# Interface edits in a minibinder against a Phytophthora ubiquitin-like protease family protein

Target sequence: MQTQVLDLTAKECITDEVMRTVMLKKFGPDPNIVIFDASALGVVVDGSVGADTASILRAMRGLSTEIVLFPVNCNNTDWRSIMINLAKGKVSIYDCSSSSYLLGVRAVAQTLIPLLPSTVEMSLRVQTYESGLGVHTDSYNCGIYVLIAFKIFCGAEPLGHLDKKTLQCLRYRYLRMCLQD

Starting binder sequence: MTIYEKVVEELNKAIKNAKSKKKKDILDTALQVFKFLFMDDEDEDISEEEIEEFFDDFAEIYFSEDEEVSEEDIEEFEKAKESLKKVIKKLR

Folding the sequences together gives this model.
Amino acid sequence: MQTQVLDLTAKECITDEVMRTVMLKKFGPDPNIVIFDASALGVVVDGSVGADTASILRAMRGLSTEIVLFPVNCNNTDWRSIMINLAKGKVSIYDCSSSSYLLGVRAVAQTLIPLLPSTVEMSLRVQTYESGLGVHTDSYNCGIYVLIAFKIFCGAEPLGHLDKKTLQCLRYRYLRMCLQD
Amino acid sequence: MTIYEKVVEELNKAIKNAKSKKKKDILDTALQVFKFLFMDDEDEDISEEEIEEFFDDFAEIYFSEDEEVSEEDIEEFEKAKESLKKVIKKLR
Repeated sequence: MQTQVLDLTAKECITDEVMRTVMLKKFGPDPNIVIFDASALGVVVDGSVGADTASILRAMRGLSTEIVLFPVNCNNTDWRSIMINLAKGKVSIYDCSSSSYLLGVRAVAQTLIPLLPSTVEMSLRVQTYESGLGVHTDSYNCGIYVLIAFKIFCGAEPLGHLDKKTLQCLRYRYLRMCLQD
Repeated sequence: MTIYEKVVEELNKAIKNAKSKKKKDILDTALQVFKFLFMDDEDEDISEEEIEEFFDDFAEIYFSEDEEVSEEDIEEFEKAKESLKKVIKKLR
């Protein structure tokens, strides 16, 4: 297990380890949700997209899961996501800043469709997800937006836009979660 | 009524009764953060310890980031926190 030193007030993008830890604690107990580790499935680097097809196929083999959550790290700093509702055959991509990274995230999502369980009728189109959280305007909270969007995708009631104070408090609380075993 | 619903109810009451915009803003932010953190966990048995931790964490970051917050604002928030804890304890 990797221990990291966290500055709970730092204005920096959350790390892969923080994203992994929060997702496991929040979604891991739900047997209907599969969480993909961004470090295990490839990294979007310099605006290009890579996916480890073998790892994806291995993770999908034999699954009867209803929801797949895939945090995507873009250029080693920025978080976006792919969210899949296997019960409805829908693939969604999310970019809280509506940036050009969405093109790369869409490409990854499209490579996933043929790898999904053959018993699921999937939509041929990858759809952009509307979280209702507003547009991300700082340079470091994209991971918080992704985490909240995951909650909403999984059924949580949308609560409206995330303002600066709310974001700062949520970030602090999620980072504190990583210090609690 | 769940602990979640009671915390939301008491925070709404405190917001309604607040006399200043600053106090309303602080409490409204606390309410929003609480909702984002707890409603989707289906955790109807939120412990008193977890509620205490939430309010302490909120105060730590919220007041460190707002240069216009006075010591009086902090004291008023702490009084609201202690009042809420007493109400929740009686509910149980």

The target was a ubiquitin-like protease family profile domain-containing protein from Phytophthora, possibly a single domain of it, and the binder was a 92-residue minibinder. The site combined a largely nonpolar patch (L133, I148, L159, L162, T166, C169 and L170) with basic residues including K26, K151, K165, R173 and R176. In the starting design, binder helix 2 placed V33 and F36 on the patch, the following loop paired aspartates with target lysines, and helix 3 lay along the target helix bearing K165 to R176.

All structures and effects on binding were computed rather than measured. Each variant was built on and compared with the baseline, the best design up to that point. Edits always refer to binder residues.

## 1. D57N and Y62K

The D57N and Y62K pair was predicted to be strongly deleterious. Binder D57 had formed salt bridges with target R173 and R176 and rested against Y172, while binder Y62 had packed on target K165. The variant could not be placed reliably. Removing an acid beside arginines and adding a lysine beside a lysine probably suited this basic surface poorly.

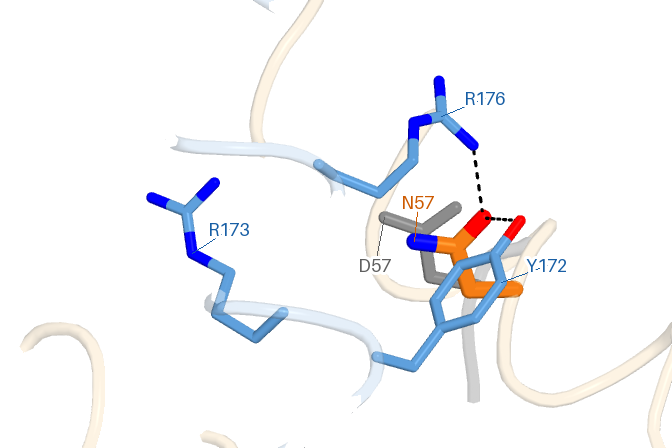
D57N near target Y172, R173 and R176, with the old side chain gray, the new one orange and target residues blue. Throughout, dashed lines are the polar contacts of just the one model drawn; only those that persist from model to model count as bonds in the text.

## 2. L37D and F58Q

With L37D and F58Q, the design was expected to be a stronger binder, and it became the baseline. Binder L37 had packed against target L170, R173 and Y174. The aspartate gave up L170 and Y174 but added salt bridges to K26 and R173 and a backbone hydrogen bond to K151. Binder Q58 stayed on target C169, and binder F54 gained contact with R173. Charge pairing was a plausible source of the gain, although the edits were not separated.

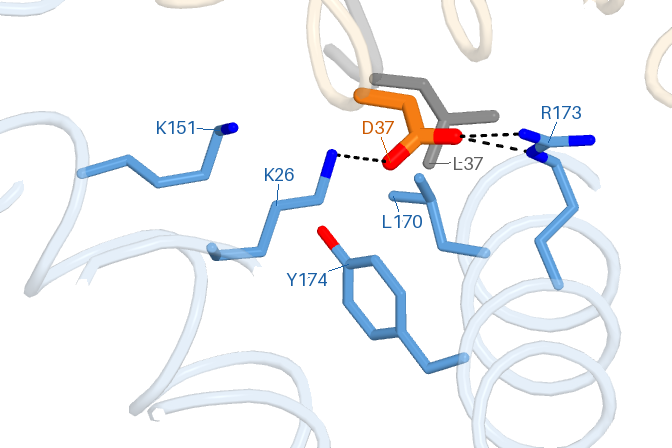
L37D among target K26, K151, L170, R173 and Y174.

## 3. T29I and F54K

Introducing T29I and F54K was predicted to diminish binding sharply. Binder T29 had touched target K165, and binder F54 had lain against target R173. No dependable pose emerged. The new lysine may have been repelled by R173, but the isoleucine could also have contributed.

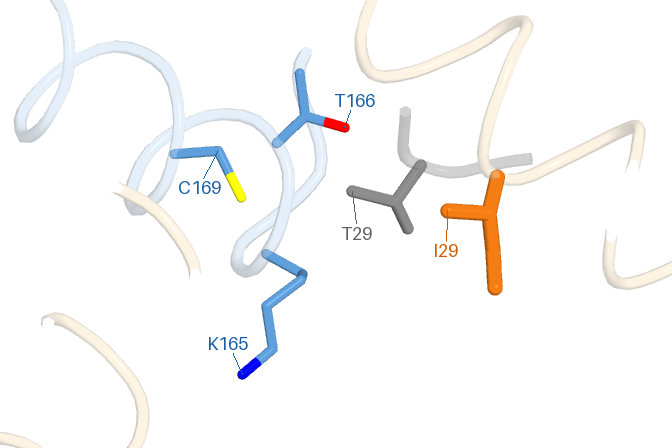
T29I, laid onto the earlier design's pose, beside target K165, T166 and C169.

## 4. D37N and E53K

Together, D37N and E53K were predicted to be very harmful. Binder D37 had paired with target K26 and R173, and binder E53 had hydrogen-bonded to target Q180. The variant's placement was uncertain. Asparagine keeps the shape of aspartate without its charge, and E53K reverses a charge, so poorer electrostatic complementarity was a likely cause.

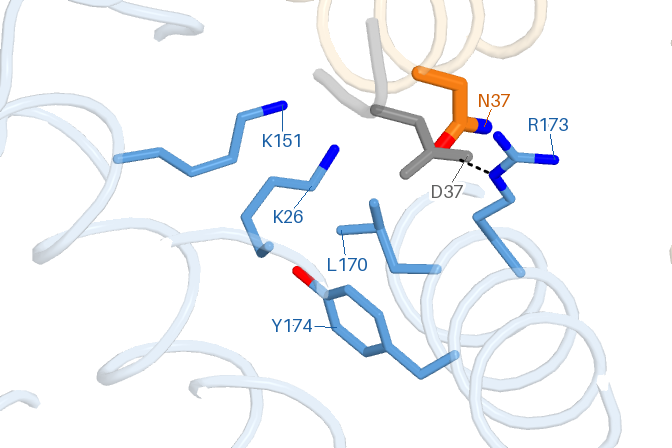
D37N with target K26, K151 and R173.

## 5. V33Y and F36Y

The variant carrying V33Y and F36Y was expected to be a much weaker binder. Binder V33 had sat on target T166, C169 and L170, while binder F36 had nestled among target L133, I148, L159, L162, T166 and L170. The new contacts could not be assigned with confidence. Extra bulk at 33, or a hydroxyl in nonpolar surroundings at 36, may have kept helix 2 from seating.

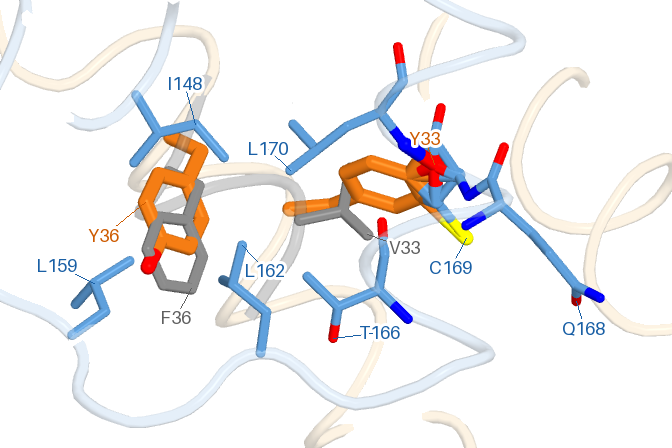
V33Y and F36Y beside target I148, L159, L162, T166, C169 and L170.

## 6. M39D and F54Y

For M39D with F54Y, the predicted effect was severely deleterious. Binder M39 had packed along target K151, A156 and L159, and binder F54 against target R173. No trustworthy complex was obtained. A short, charged aspartate would be a poor substitute for methionine's nonpolar packing, even near a lysine, though the added hydroxyl at 54 might also have mattered.

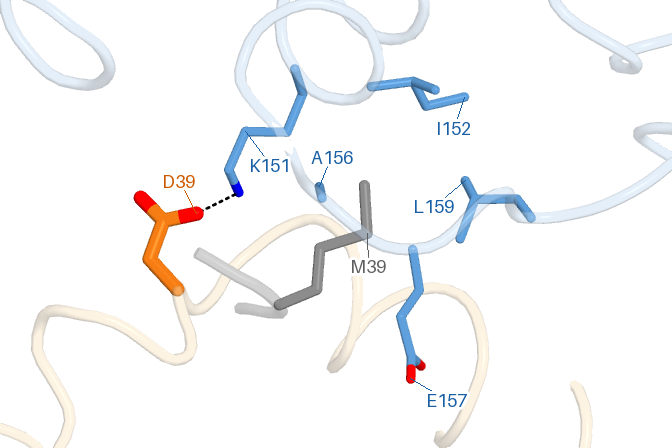
M39D near target K151, I152, A156, E157 and L159.

## 7. D37L and F54L

D37L and F54L were predicted to diminish binding greatly. The edits removed the carboxylate that had paired with target K26 and R173 and the ring that had rested on R173, and the pose became unreliable. Leucine at 37 had been compatible with the starting interface, so its return alone seemed an incomplete explanation.

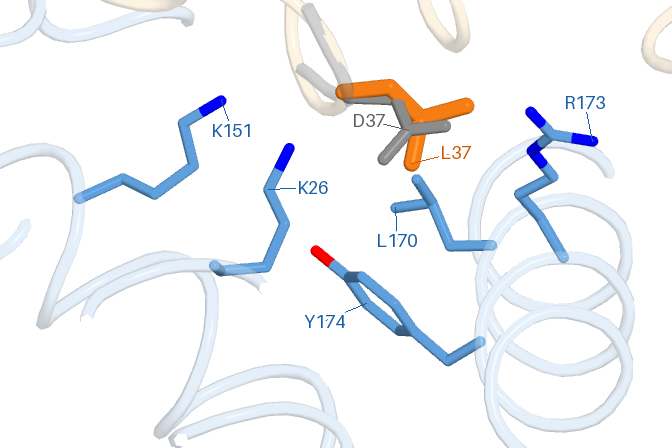
D37L amid target K26, K151, L170, R173 and Y174.

## 8. Q58F and E65D

Q58F and E65D were predicted to boost binding greatly, and both were carried forward. The restored F58 packed on target C169, as the glutamine had. Binder E65 had only grazed target Q168, whereas D65 hydrogen-bonded to it. Elsewhere, binder M39 reached target I152, and binder D40 and D41 gained salt bridges to target K26. A ring may have suited the cysteine better, and the shorter acid may have met Q168 more readily, but their shares were unresolved.

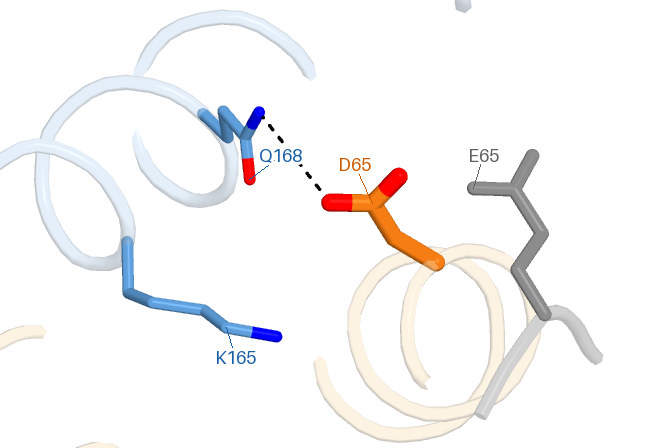
E65D beside target K165 and Q168.

## 9. I61Y and Y62G

A far weaker binder was expected from I61Y and Y62G. Binder I61 had contacted target C169 and Y172, but the tyrosine kept only Y172. Glycine at 62 traded packing on target K165 for a backbone hydrogen bond, and binder D40 lost its salt bridge to target K26. A ring may have fitted poorly at 61, while glycine removed contact surface and could have loosened helix 3.

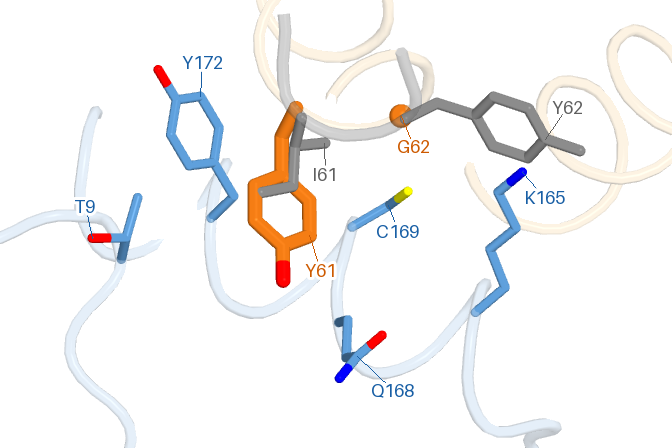
I61Y and Y62G with target K165, Q168, C169 and Y172.

## 10. V33L and D37E

Lengthening two side chains through V33L and D37E was predicted to be harmful. Binder L33 kept valine's partners, and E37 still paired with target R173, but its backbone hydrogen bonds to K26 and K151 disappeared. Binder F36 left target L133, L162 and T166 while gaining packing on K151, and binder Q32 reached target L159. The added length probably nudged helix 2 out of its best fit.

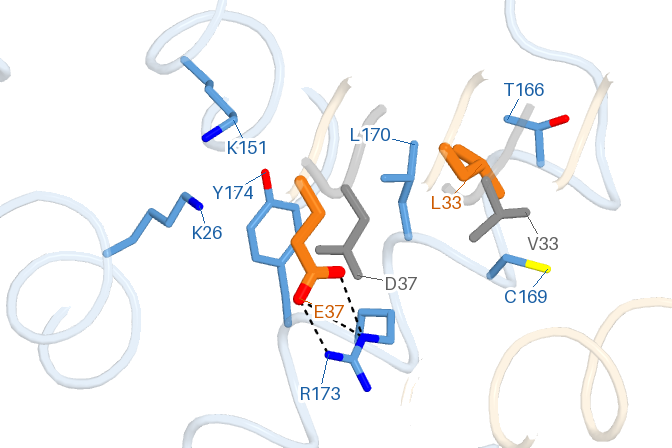
V33L and D37E near target K26, K151, T166, C169, L170 and R173.

## 11. D40A and F54G

The truncations D40A and F54G were predicted to be deleterious. Binder D40 had formed salt bridges with target K26 and K151, whereas alanine packed on A156. Glycine at 54 scarcely reached target R173. Binder D41 switched from target K26 to K151, and binder D65 paired with target K11, which may have partly offset the losses.

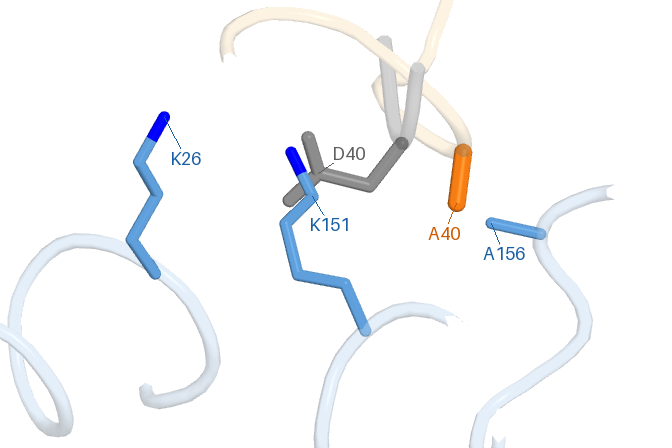
D40A with target K26, K151 and A156.

## 12. F58T and D65Q

Combining F58T with D65Q was predicted to diminish binding severely. Threonine barely reached target C169, where the ring had packed, and binder Q65 lay against target K165 and Q168 without the former hydrogen bond. Binder M39 also lost target I152, and binder D40 its salt bridge to K26. Poorer coverage of C169 and the missing acid were both plausible causes.

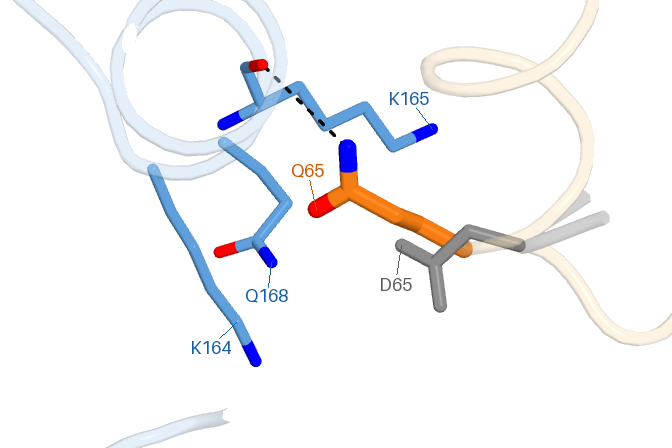
D65Q near target K164, K165 and Q168.

## 13. D40E and D65S

The loop edits D40E and D65S were predicted to be highly harmful. Neither new residue held a stable contact, whereas binder D40 had paired with target K26 and K151, and binder D65 had hydrogen-bonded to target Q168. Binder F36 also lost target L133, L162 and T166, although other helix 2 residues gained contacts. Since glutamate retained the charge, geometry appeared to matter at 40.

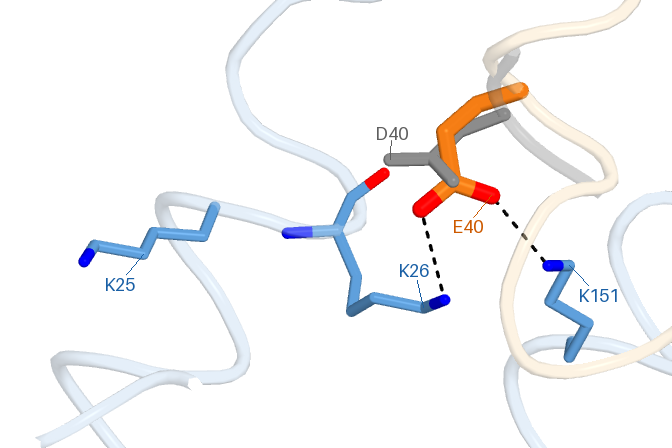
D40E, with the old binder laid onto the new pose, near target K25, K26 and K151.

## 14. V33Q and F54I

After V33Q and F54I, the design was expected to be a much weaker binder. Binder Q33 retained target C169 but lost T166 and L170, and binder I54 only brushed target R173. A polar amide probably matched the nonpolar patch poorly, and isoleucine lacked the flat face that phenylalanine can offer an arginine.

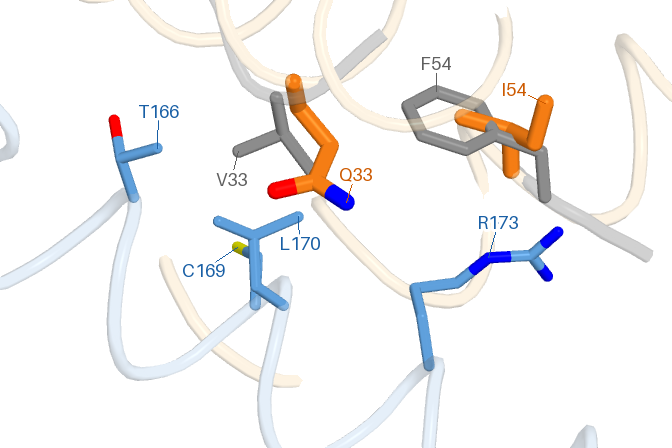
V33Q and F54I beside target T166, C169, L170 and R173.

## 15. V33Q and I61F

Pairing V33Q with I61F was predicted to be strongly deleterious. Here the glutamine hydrogen-bonded to the backbone of target K165 and kept T166 and C169, but again missed L170. Binder F61 held target Y172 and lost C169, as tyrosine had. These recurring losses suggested that both positions preferred compact side chains.

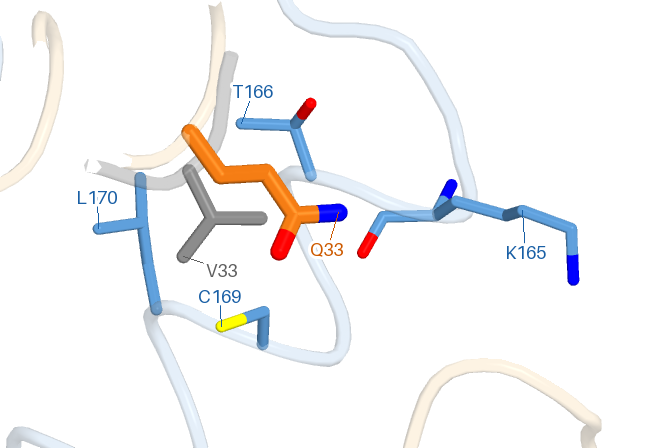
V33Q with target K165, T166, C169 and L170.

## 16. I61S and F63L

Pairing I61S with F63L was predicted to be beneficial, and this variant became the baseline. Serine preserved isoleucine's contacts with target C169 and Y172 and added a backbone hydrogen bond to Q168. Binder F63 had made no persistent contact, and leucine only skimmed target K165 and Q168. Binder Y62 gained a backbone hydrogen bond to target Q168, while binder D57 and S64 gained packing on target R176 and T9, respectively. The smaller side chains may have let helix 3 settle closer.

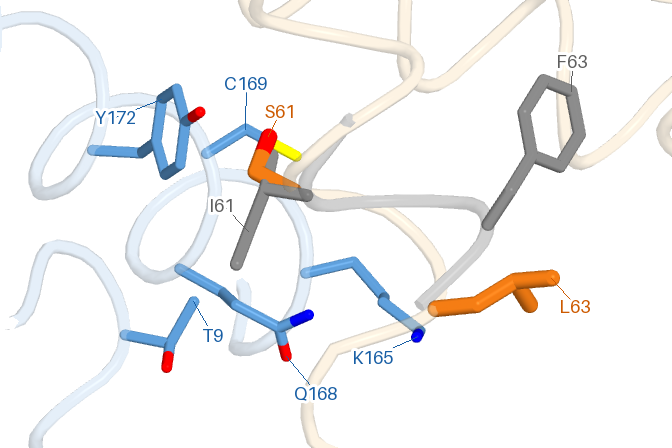
I61S and F63L near target T9, K165, Q168, C169 and Y172.

## 17. F36M and D65Y

Binding was predicted to diminish with F36M and D65Y. Methionine kept target I148, L159 and L170 but missed L133, L162 and T166. Binder Y65 exchanged the salt bridge to target K11 for packing on T9 and a hydrogen bond to the L8 backbone. A flexible chain probably filled the patch less fully than the ring, and the lost charge may have added to the cost.

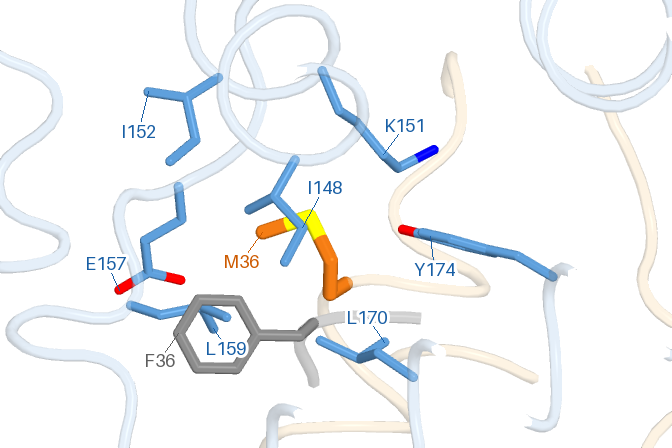
F36M among target I148, K151, L159 and L170.

## 18. E60K and Y62H

The edits E60K and Y62H were predicted to be very harmful. Binder K60 still touched target Y172 but brought a positive charge close to R176. Binder H62 kept packing on target K165 while losing C169 and the backbone hydrogen bonds to K165 and Q168. The binder shifted, and its F36 left target L133, L162 and T166. Repulsion and the smaller ring may both have unsettled the pose.

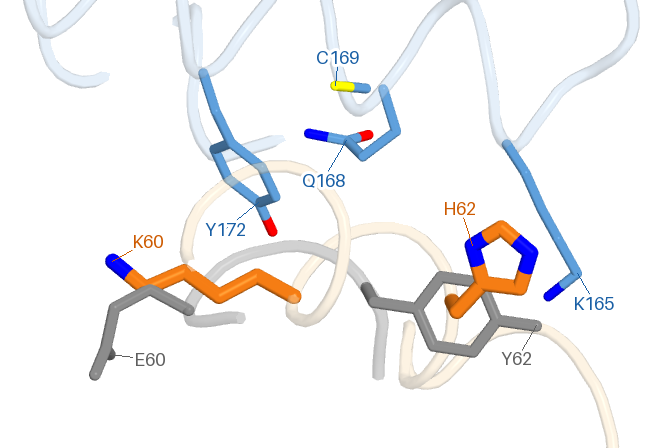
E60K and Y62H beside target K165, Q168, C169 and Y172.

## Final design and preferences of the target

Variant 16 was the best design overall. It differed from the start by L37D, I61S, F63L and E65D, had a confidently modelled interface, and was expected to be a far stronger binder.

Final binder sequence: MTIYEKVVEELNKAIKNAKSKKKKDILDTALQVFKFDFMDDEDEDISEEEIEEFFDDFAESYLSDDEEVSEEDIEEFEKAKESLKKVIKKLR

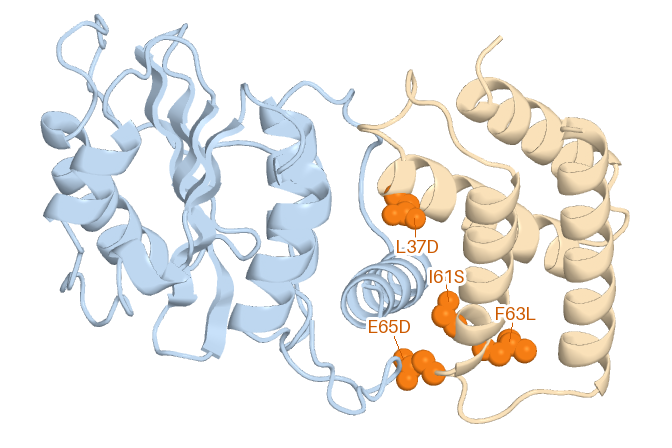
The final complex, with the target pale blue, the binder pale orange and side chains that differ from the start as orange spheres.

The predictions favored a closely fitted nonpolar center with acidic residues around it, although paired edits left each positional preference an inference. On binder helix 2, this meant a compact valine at 33 and phenylalanine at 36 over the patch around target L170, with methionine at 39 extending the packing from the loop. Aspartates at binder 37, 40 and 41 served target K26, K151 and R173, while those at 57 and 65 met the R173 and R176 pair and K11, respectively. On helix 3, the favored design kept acids at 53 and 60, phenylalanines at 54 and 58 against target R173 and C169, and tyrosine at 62 against K165. It combined these with a small serine at 61, whose backbone engaged Q168.

The predictions argued against lysines facing the basic residues, larger side chains at 33, aromatic rings at 61, and replacement of the rings at 36, 54, 58 and 62. They also disfavored an acid in place of binder M39, and neutralizing or lengthening the aspartates that were tested.